# Nanobody variants against a Bacillaceae ribonuclease H

The target is ribonuclease H from Bacillaceae: MLEVYVDGAASGNPGPSGAGVVIKNKQQFISHQFYLGVLSNHEAEIFAVIKALEICKKEFPHEILSIRSDSKLVVDMIEKEHTKNSVFQPLLKQILTDMQAFPHCFIKWIPDNQNKNADKLAREIILLHKDKLT

The starting nanobody, numbered sequentially rather than by an antibody scheme: QGQLVESGGGLVQPGGSLRLSCADAGDGFRSSPMAWYRQAPGKERELVARIYGIGFINYADFVKGRFTISRDNAKSTLYLQMNSLKPEDTAMYYCAREEVDPSAEVNRYWGQGTRVTVSA

Here is the predicted structure of the unmutated complex.
């Protein structure tokens, strides 16, 4: 079973956004970060899950996943398999489809203080993108 | 301002093509999902395609690969390339900017629309 920590961050709402993904078990600790473009906070959190599932489908297609998010909106809509928000509905459909690609895939809400590594990655890629004149 | 202006509609034969454009004079073009909707007479307005800020795209099922949404951020312009047009595509086509607020509500800003007519 892989623990998959996800966090989306935005510098403003909407604003430059990033995703942080930490994948771990007893033997592995793997981190990824993605610049997401300019998004609302809620979109950043949703796309962080989408990016994590893309990585896991490619790298860990036969694993059991325990996805952890500190966004109640994201966790609630995935657990209920429903959202009233028409902008989120296609994104939720993509997430549910991608989750079915694994033997078992779960989502769990966690408090912010248990998600600091993913948060740091998400915020770090925003800053790195801002300074992309290298 | 945030006023959206559609263009590129017209009369076309079945199997023909049109390219719709939507100029967004506002500052929010890059920061929100952008979408095309259509409304045929006597029917409700329906989503055709949406493009998200990161380039993720969603098409309505009836599009079936015939239409392509894109945007040019330098020109603040949204496009809809419509190929293999059918009579059932006849409608008023609307551009929308779909802003998601902190409470997860969607605020939509509409253009005036451009008419597409597909007839033999």
């Amino acid at each position: 079973m892989l623990e998959v920590y996800v966090d989306g961050a935005a510098s403003g709402n909407p604003g430059p956004s990033g995703a942080g993904v930490v994948i771990k078990n007893k033997q592995q600790f793997i981190s990824h970060q993605f610049y997401l473009g300019v998004l609302s906070n809620h979109e950043a959190e949703i796309f962080a899950v989408i990016k994590a599932l893309e990585i896991c489908k490619k790298e860990f297609p036969h694993e059991i996943l325990s996805i952890r998010s500190d966004s109640k909106l994201v966790v609630d809509m995935i657990e209920k398999e429903h959202t009233k928000n028409s902008v989120f509905q296609p994104l939720l459909k993509q997430i549910l489809t991608d989750m079915q690609a694994f033997p078992h895939c779960f989502i769990k809400w966690i408090p912010d203080n248990q998600n600091k590594n993913a948060d740091k990655l998400a915020r770090e890629i925003i800053l790195l993108h801002k300074d992309k004149l290298t | 301002q945030g006023q959206l202006v559609e263009s590129g509609g017209g009369l076309v034969q079945p199997g023909g093509s049109l390219r719709l454009s939507c100029a967004d004079a506002g500052d929010g073009f890059r920061s929100s999902p952008m979408a095309w909707y259509r409304q045929a007479p006597g029917k409700e307005r329906e989503l055709v395609a949406r493009i998200y800020g990161i380039g993720f795209i969603n098409y309505a099922d009836f599009v079936k690969g015939r239409f392509t949404i894109s945007r040019d951020n330098a020109k603040s312009t949204l496009y809809l390339q419509m190929n293999s047009l059918k009579p059932e595509d006849t409608a008023m086509y609307y551009c929308a900017r779909e802003e998601v607020d902190p409470s997860a509500e969607v605020n939509r800003y509409w253009g005036q629309g451009t008419r597409v007519t597909v007839s033999a």

All structures and outcomes here are computed predictions, not measurements.

## R108D

What does reversing a charge in CDR3 do? R108D scores below the starting design, which remains the parent. The arginine hydrogen-bonds to S86 in a target loop. The variant cannot be placed reliably on the target, so the aspartate's contacts are unknown.

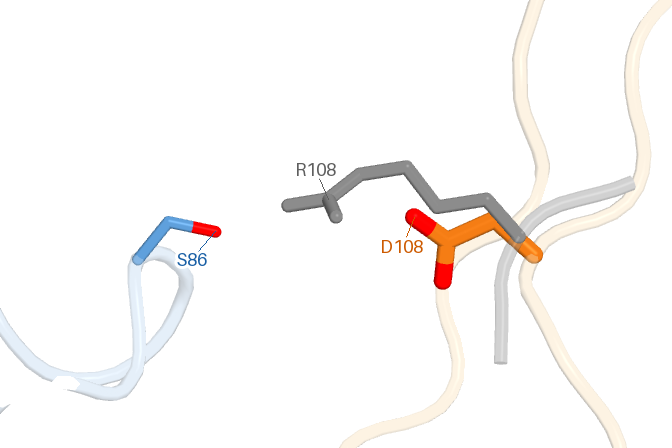
R108D beside target S86, with the old side chain gray, the new one orange and target residues blue. The close-ups each come from a single predicted structure, whose polar contacts are dashed; some don't hold up in repeat predictions, and the text doesn't count them.

## S31H

How does histidine fare at CDR1 position 31? S31H is predicted to bind more weakly. The parent's small serine rests against target P14 and V38. A ring may be harder to accommodate, though the modelled complex is too uncertain to show this.

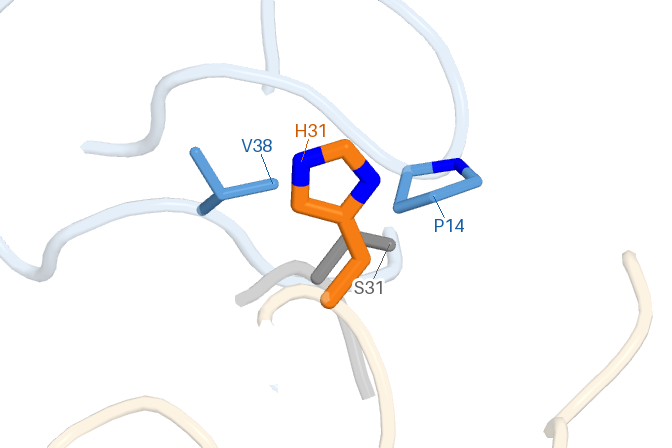
S31H with target P14 and V38.

## Y52F/A104S

What if CDR2 loses a hydroxyl and CDR3 gains one? Y52F/A104S is expected to reduce affinity. In the parent, Y52 touches target F47, V87 and L91 and hydrogen-bonds to the V87 backbone, which a phenylalanine side chain cannot do. Binder A104 fits against target H42 and F88, its backbone bonding to N85. No dependable pose emerges, and either edit could be responsible.

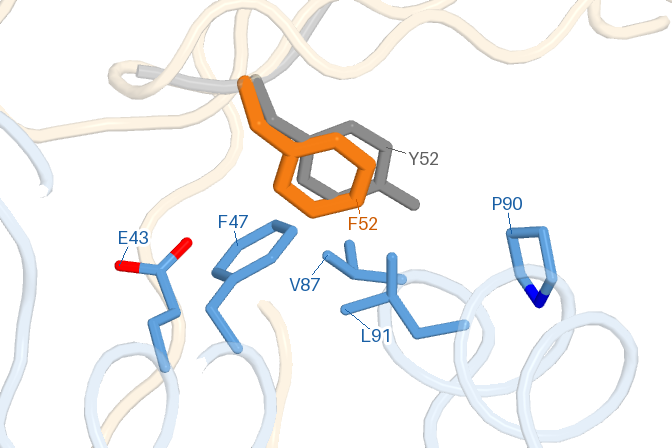
Y52F among target E43, F47, V87, P90 and L91.

## A104L

Does position 104 take a larger hydrophobic residue? A104L scores far below the parent. The variant's placement is uncertain, but alanine's position against target H42 and F88 suggests a space too small for leucine.

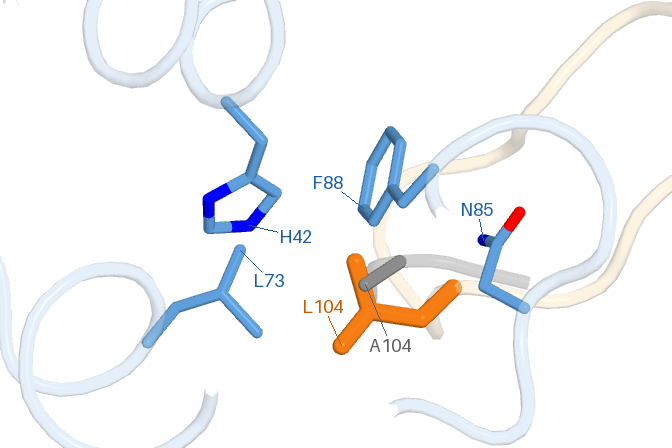
A104L with target H42, L73, N85 and F88.

## R108H

How does histidine compare with arginine at 108? R108H is predicted to bind more tightly and becomes the parent. The hydrogen bond to target S86 disappears and histidine finds no lasting partner, so the contacts do not explain the gain.

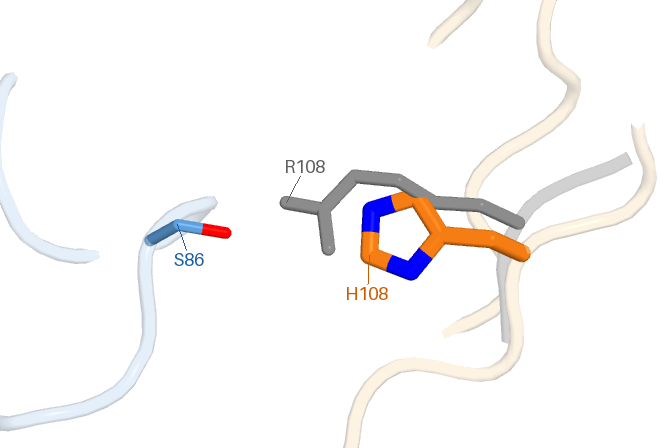
R108H near target S86.

## P102D/H108E

What do two acidic residues in CDR3 bring? P102D/H108E scores above the parent, and both edits are carried forward. Binder D102 keeps proline's backbone hydrogen bond to target H42 and adds a bond to N13, whose amide suits a carboxylate. Glutamate at 108, like histidine, makes no consistent contact. Neither edit can be credited alone, but an acid at 108 is evidently tolerable here.

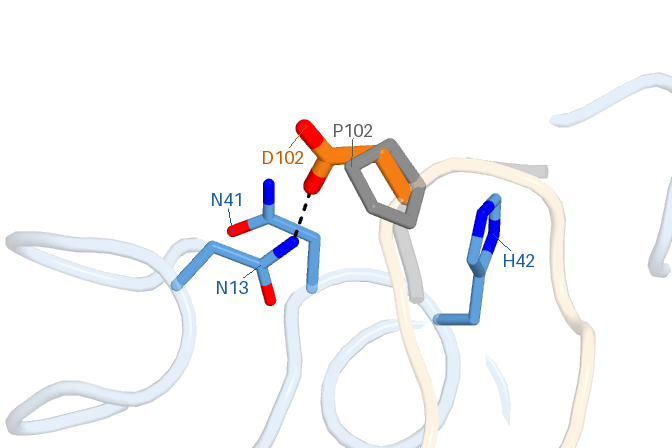
P102D with target N13, N41 and H42.

## I54V

Does trimming one carbon from CDR2 position 54 matter? I54V leaves predicted binding about the same, so isoleucine stays. It touches target L36 and F47 in the parent, while valine touches both and L39. This hydrophobic patch seems to accept either size.

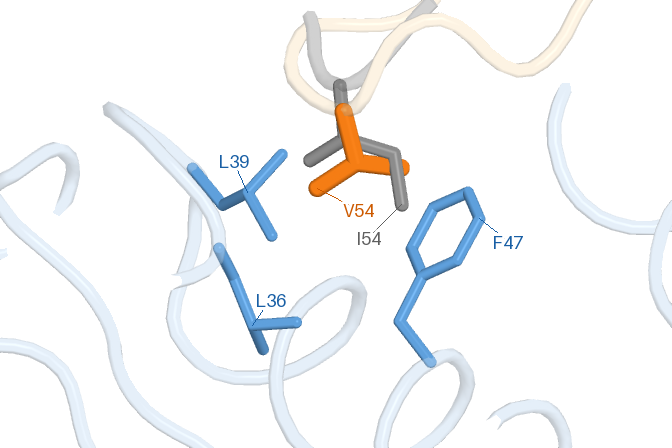
I54V against target L36, L39 and F47.

## N58Y

What follows from an aromatic ring at CDR2 position 58? N58Y is expected to enhance affinity and joins the parent. Both residues lie against target P90, but tyrosine plausibly offers the proline ring a broader surface. The gain comes although binder V100 loses a contact with target S40.

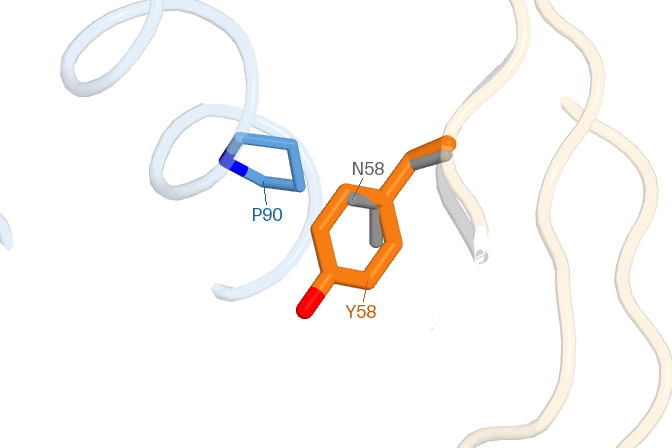
N58Y beside target P90.

## D102Y

Can tyrosine stand in for aspartate at 102? D102Y scores about level with the parent, which keeps aspartate. The hydrogen bond to target N13 goes, while the backbone bond to H42 remains. The N13 bond thus appears dispensable, unless tyrosine compensates in some unseen way.

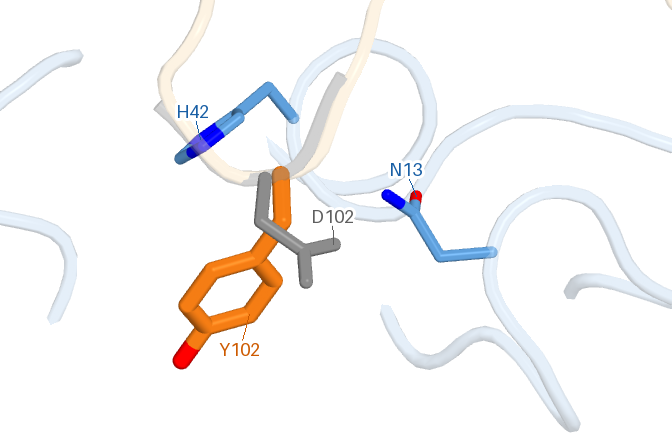
D102Y with target N13 and H42.

## F56L/D102E

What happens when two edits each preserve hydrophobicity or charge? F56L/D102E is predicted to bind more weakly. In CDR2, F56 spans the target's helical residues F47, L91 and Q94, whereas leucine reaches only F47. Binder E102 keeps the backbone bond to target H42 but lacks the bond to N13. Since D102Y loses that bond without apparent cost, reduced packing at 56 is the likelier cause, though it is not isolated.

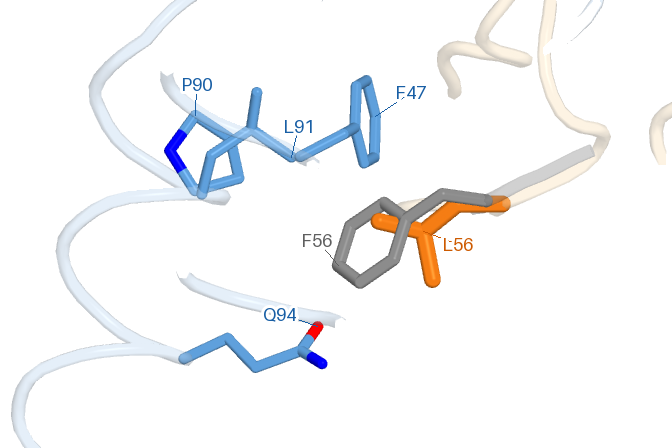
F56L among target F47, P90, L91 and Q94.

## Y52V

How does a compact, branched residue do at 52? Y52V scores far below the parent. Valine retains target F47 but gives up the packing with V87 and L91 and the hydrogen bond to the V87 backbone. Nearby, binder I54 trades target F47 for G37. Valine is probably too short to bridge these helix and loop residues.

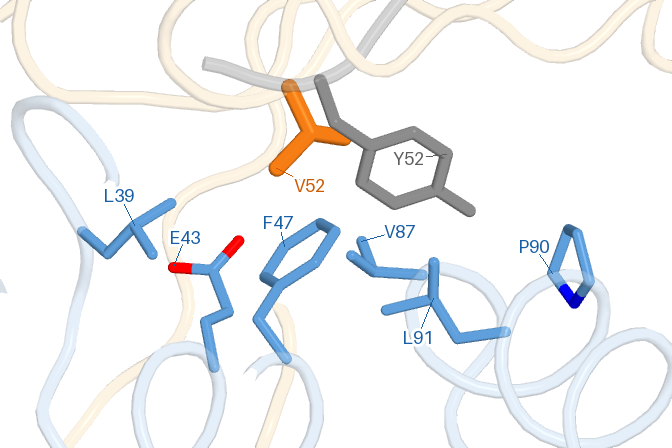
Y52V with target L39, E43, F47, V87, P90 and L91.

## R30P/V100L

What comes of pairing proline in CDR1 with leucine in CDR3? R30P/V100L is expected to reduce affinity. Binder R30 only grazes target V38, and proline has no persistent contact. Leucine at 100 keeps valine's contacts with target V87 and F88 and adds the polar S40 and E43. Leucine may crowd these groups, or proline may distort CDR1; the pair cannot distinguish the two.

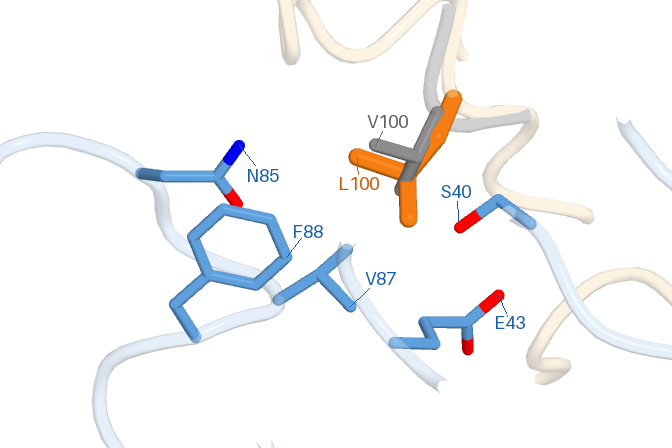
V100L with target S40, E43, N85, V87 and F88.

## A104L in the current parent

Does leucine at 104 behave differently in this background? A104L is again predicted to bind far more weakly. It keeps alanine's contacts with target H42, F88 and N85 and also reaches L73, but binder D102 loses its backbone hydrogen bond to H42. The added bulk may push CDR3 out of position.

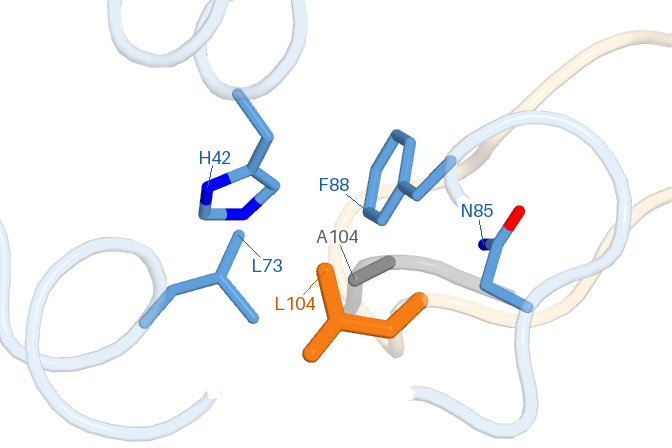
A104L among target H42, L73, N85 and F88.

## F56R

What if a positive charge replaces the ring at 56? F56R scores below the parent. Arginine still touches target F47 and forms a salt bridge with target E54, but loses L91 and Q94. The charge pair apparently does not repay the lost aromatic packing.

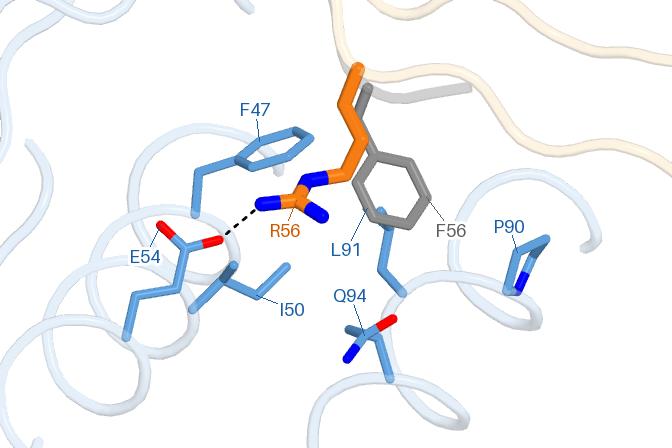
F56R with target F47, I50, E54, P90, L91 and Q94.

## I54T

How does a small polar residue fare at 54? I54T is predicted to bind more tightly and is carried forward. Threonine keeps target L36 and F47 and adds L39. The similarly shaped valine makes the same contacts without a gain, which points to the hydroxyl, although the contacts reveal no role for it.

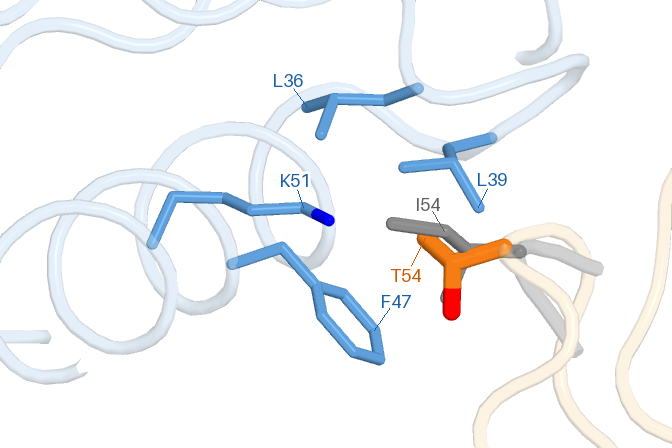
I54T with target L36, L39, F47 and K51.

## S31Y/A104G

What results from enlarging position 31 while shrinking 104? Predicted affinity falls with S31Y/A104G. Tyrosine adds target V38 to serine's contact with P14, and binder V100 gains target E43. Glycine keeps the backbone bond to target N85 but no longer touches H42 or F88. Either the missing methyl or bulk at 31, as with S31H, could account for the drop.

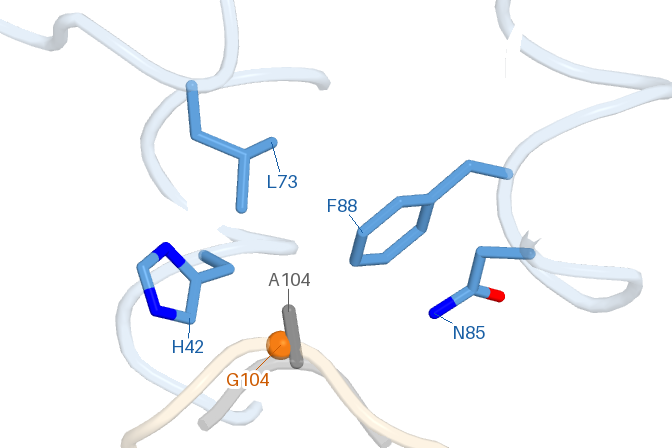
A104G with target H42, L73, N85 and F88.

## Y52L

Can leucine, longer than valine, replace tyrosine at 52? Y52L is expected to reduce affinity greatly, and its binding position is unresolved. Leucine has neither the ring that meets target F47, V87 and L91 nor a hydroxyl for the V87 backbone, suggesting that hydrophobicity alone is insufficient.

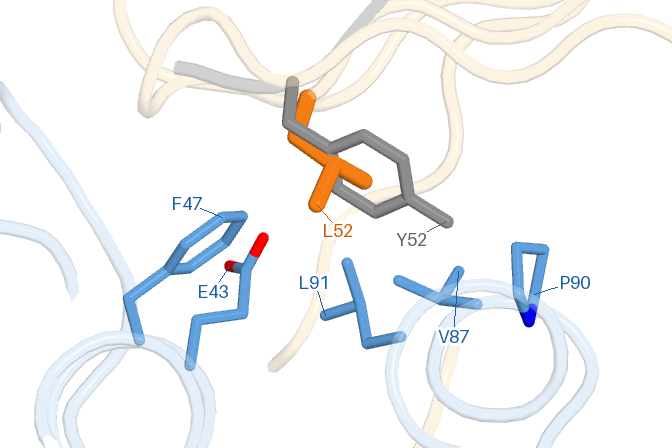
Y52L laid onto the parent's pose, with target E43, F47, V87, P90 and L91.

## The final design

The best variant, I54T/N58Y/P102D/R108E, scores far above the start and has a confidently predicted interface.

Its sequence is: QGQLVESGGGLVQPGGSLRLSCADAGDGFRSSPMAWYRQAPGKERELVARIYGTGFIYYADFVKGRFTISRDNAKSTLYLQMNSLKPEDTAMYYCAREEVDDSAEVNEYWGQGTRVTVSA

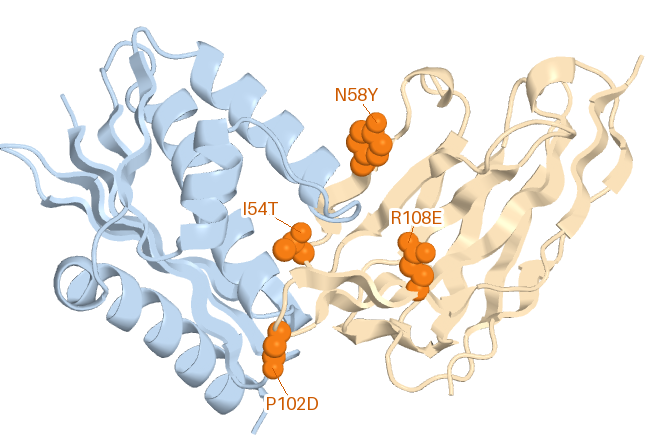
The final complex, with the target pale blue, the binder pale orange and side chains that differ from the start as orange spheres.

## What this target wants from a binder

The predictions favor aromatic CDR2 residues over the target's hydrophobic helix surfaces. Binder Y52 covers target F47, V87 and L91 and bonds to the V87 backbone, binder F56 spans target F47, L91 and Q94, and binder Y58 meets target P90. At 54, threonine is preferred to isoleucine or valine.

In CDR3, they favor alanine at 104 against target H42 and F88, with backbone hydrogen bonds from binder positions 102 and 104 to target H42 and N85, respectively. Position 102 accepts aspartate or tyrosine. Position 108 needs no target contact: histidine and glutamate appear in improved variants, although aspartate scores below arginine. Binder E98, V100 and V106 surround target V87, binder R50 bonds to the target's S86 backbone, and framework D61 pairs with target K93, but no variant isolates their contributions.

Above all, the predictions argue against aliphatic residues at 52 and bulk at 104, and they also disfavor removing the ring at 56 or adding one at 31. An extra contact or salt bridge is no assurance of tighter predicted binding when it costs existing packing or a backbone hydrogen bond.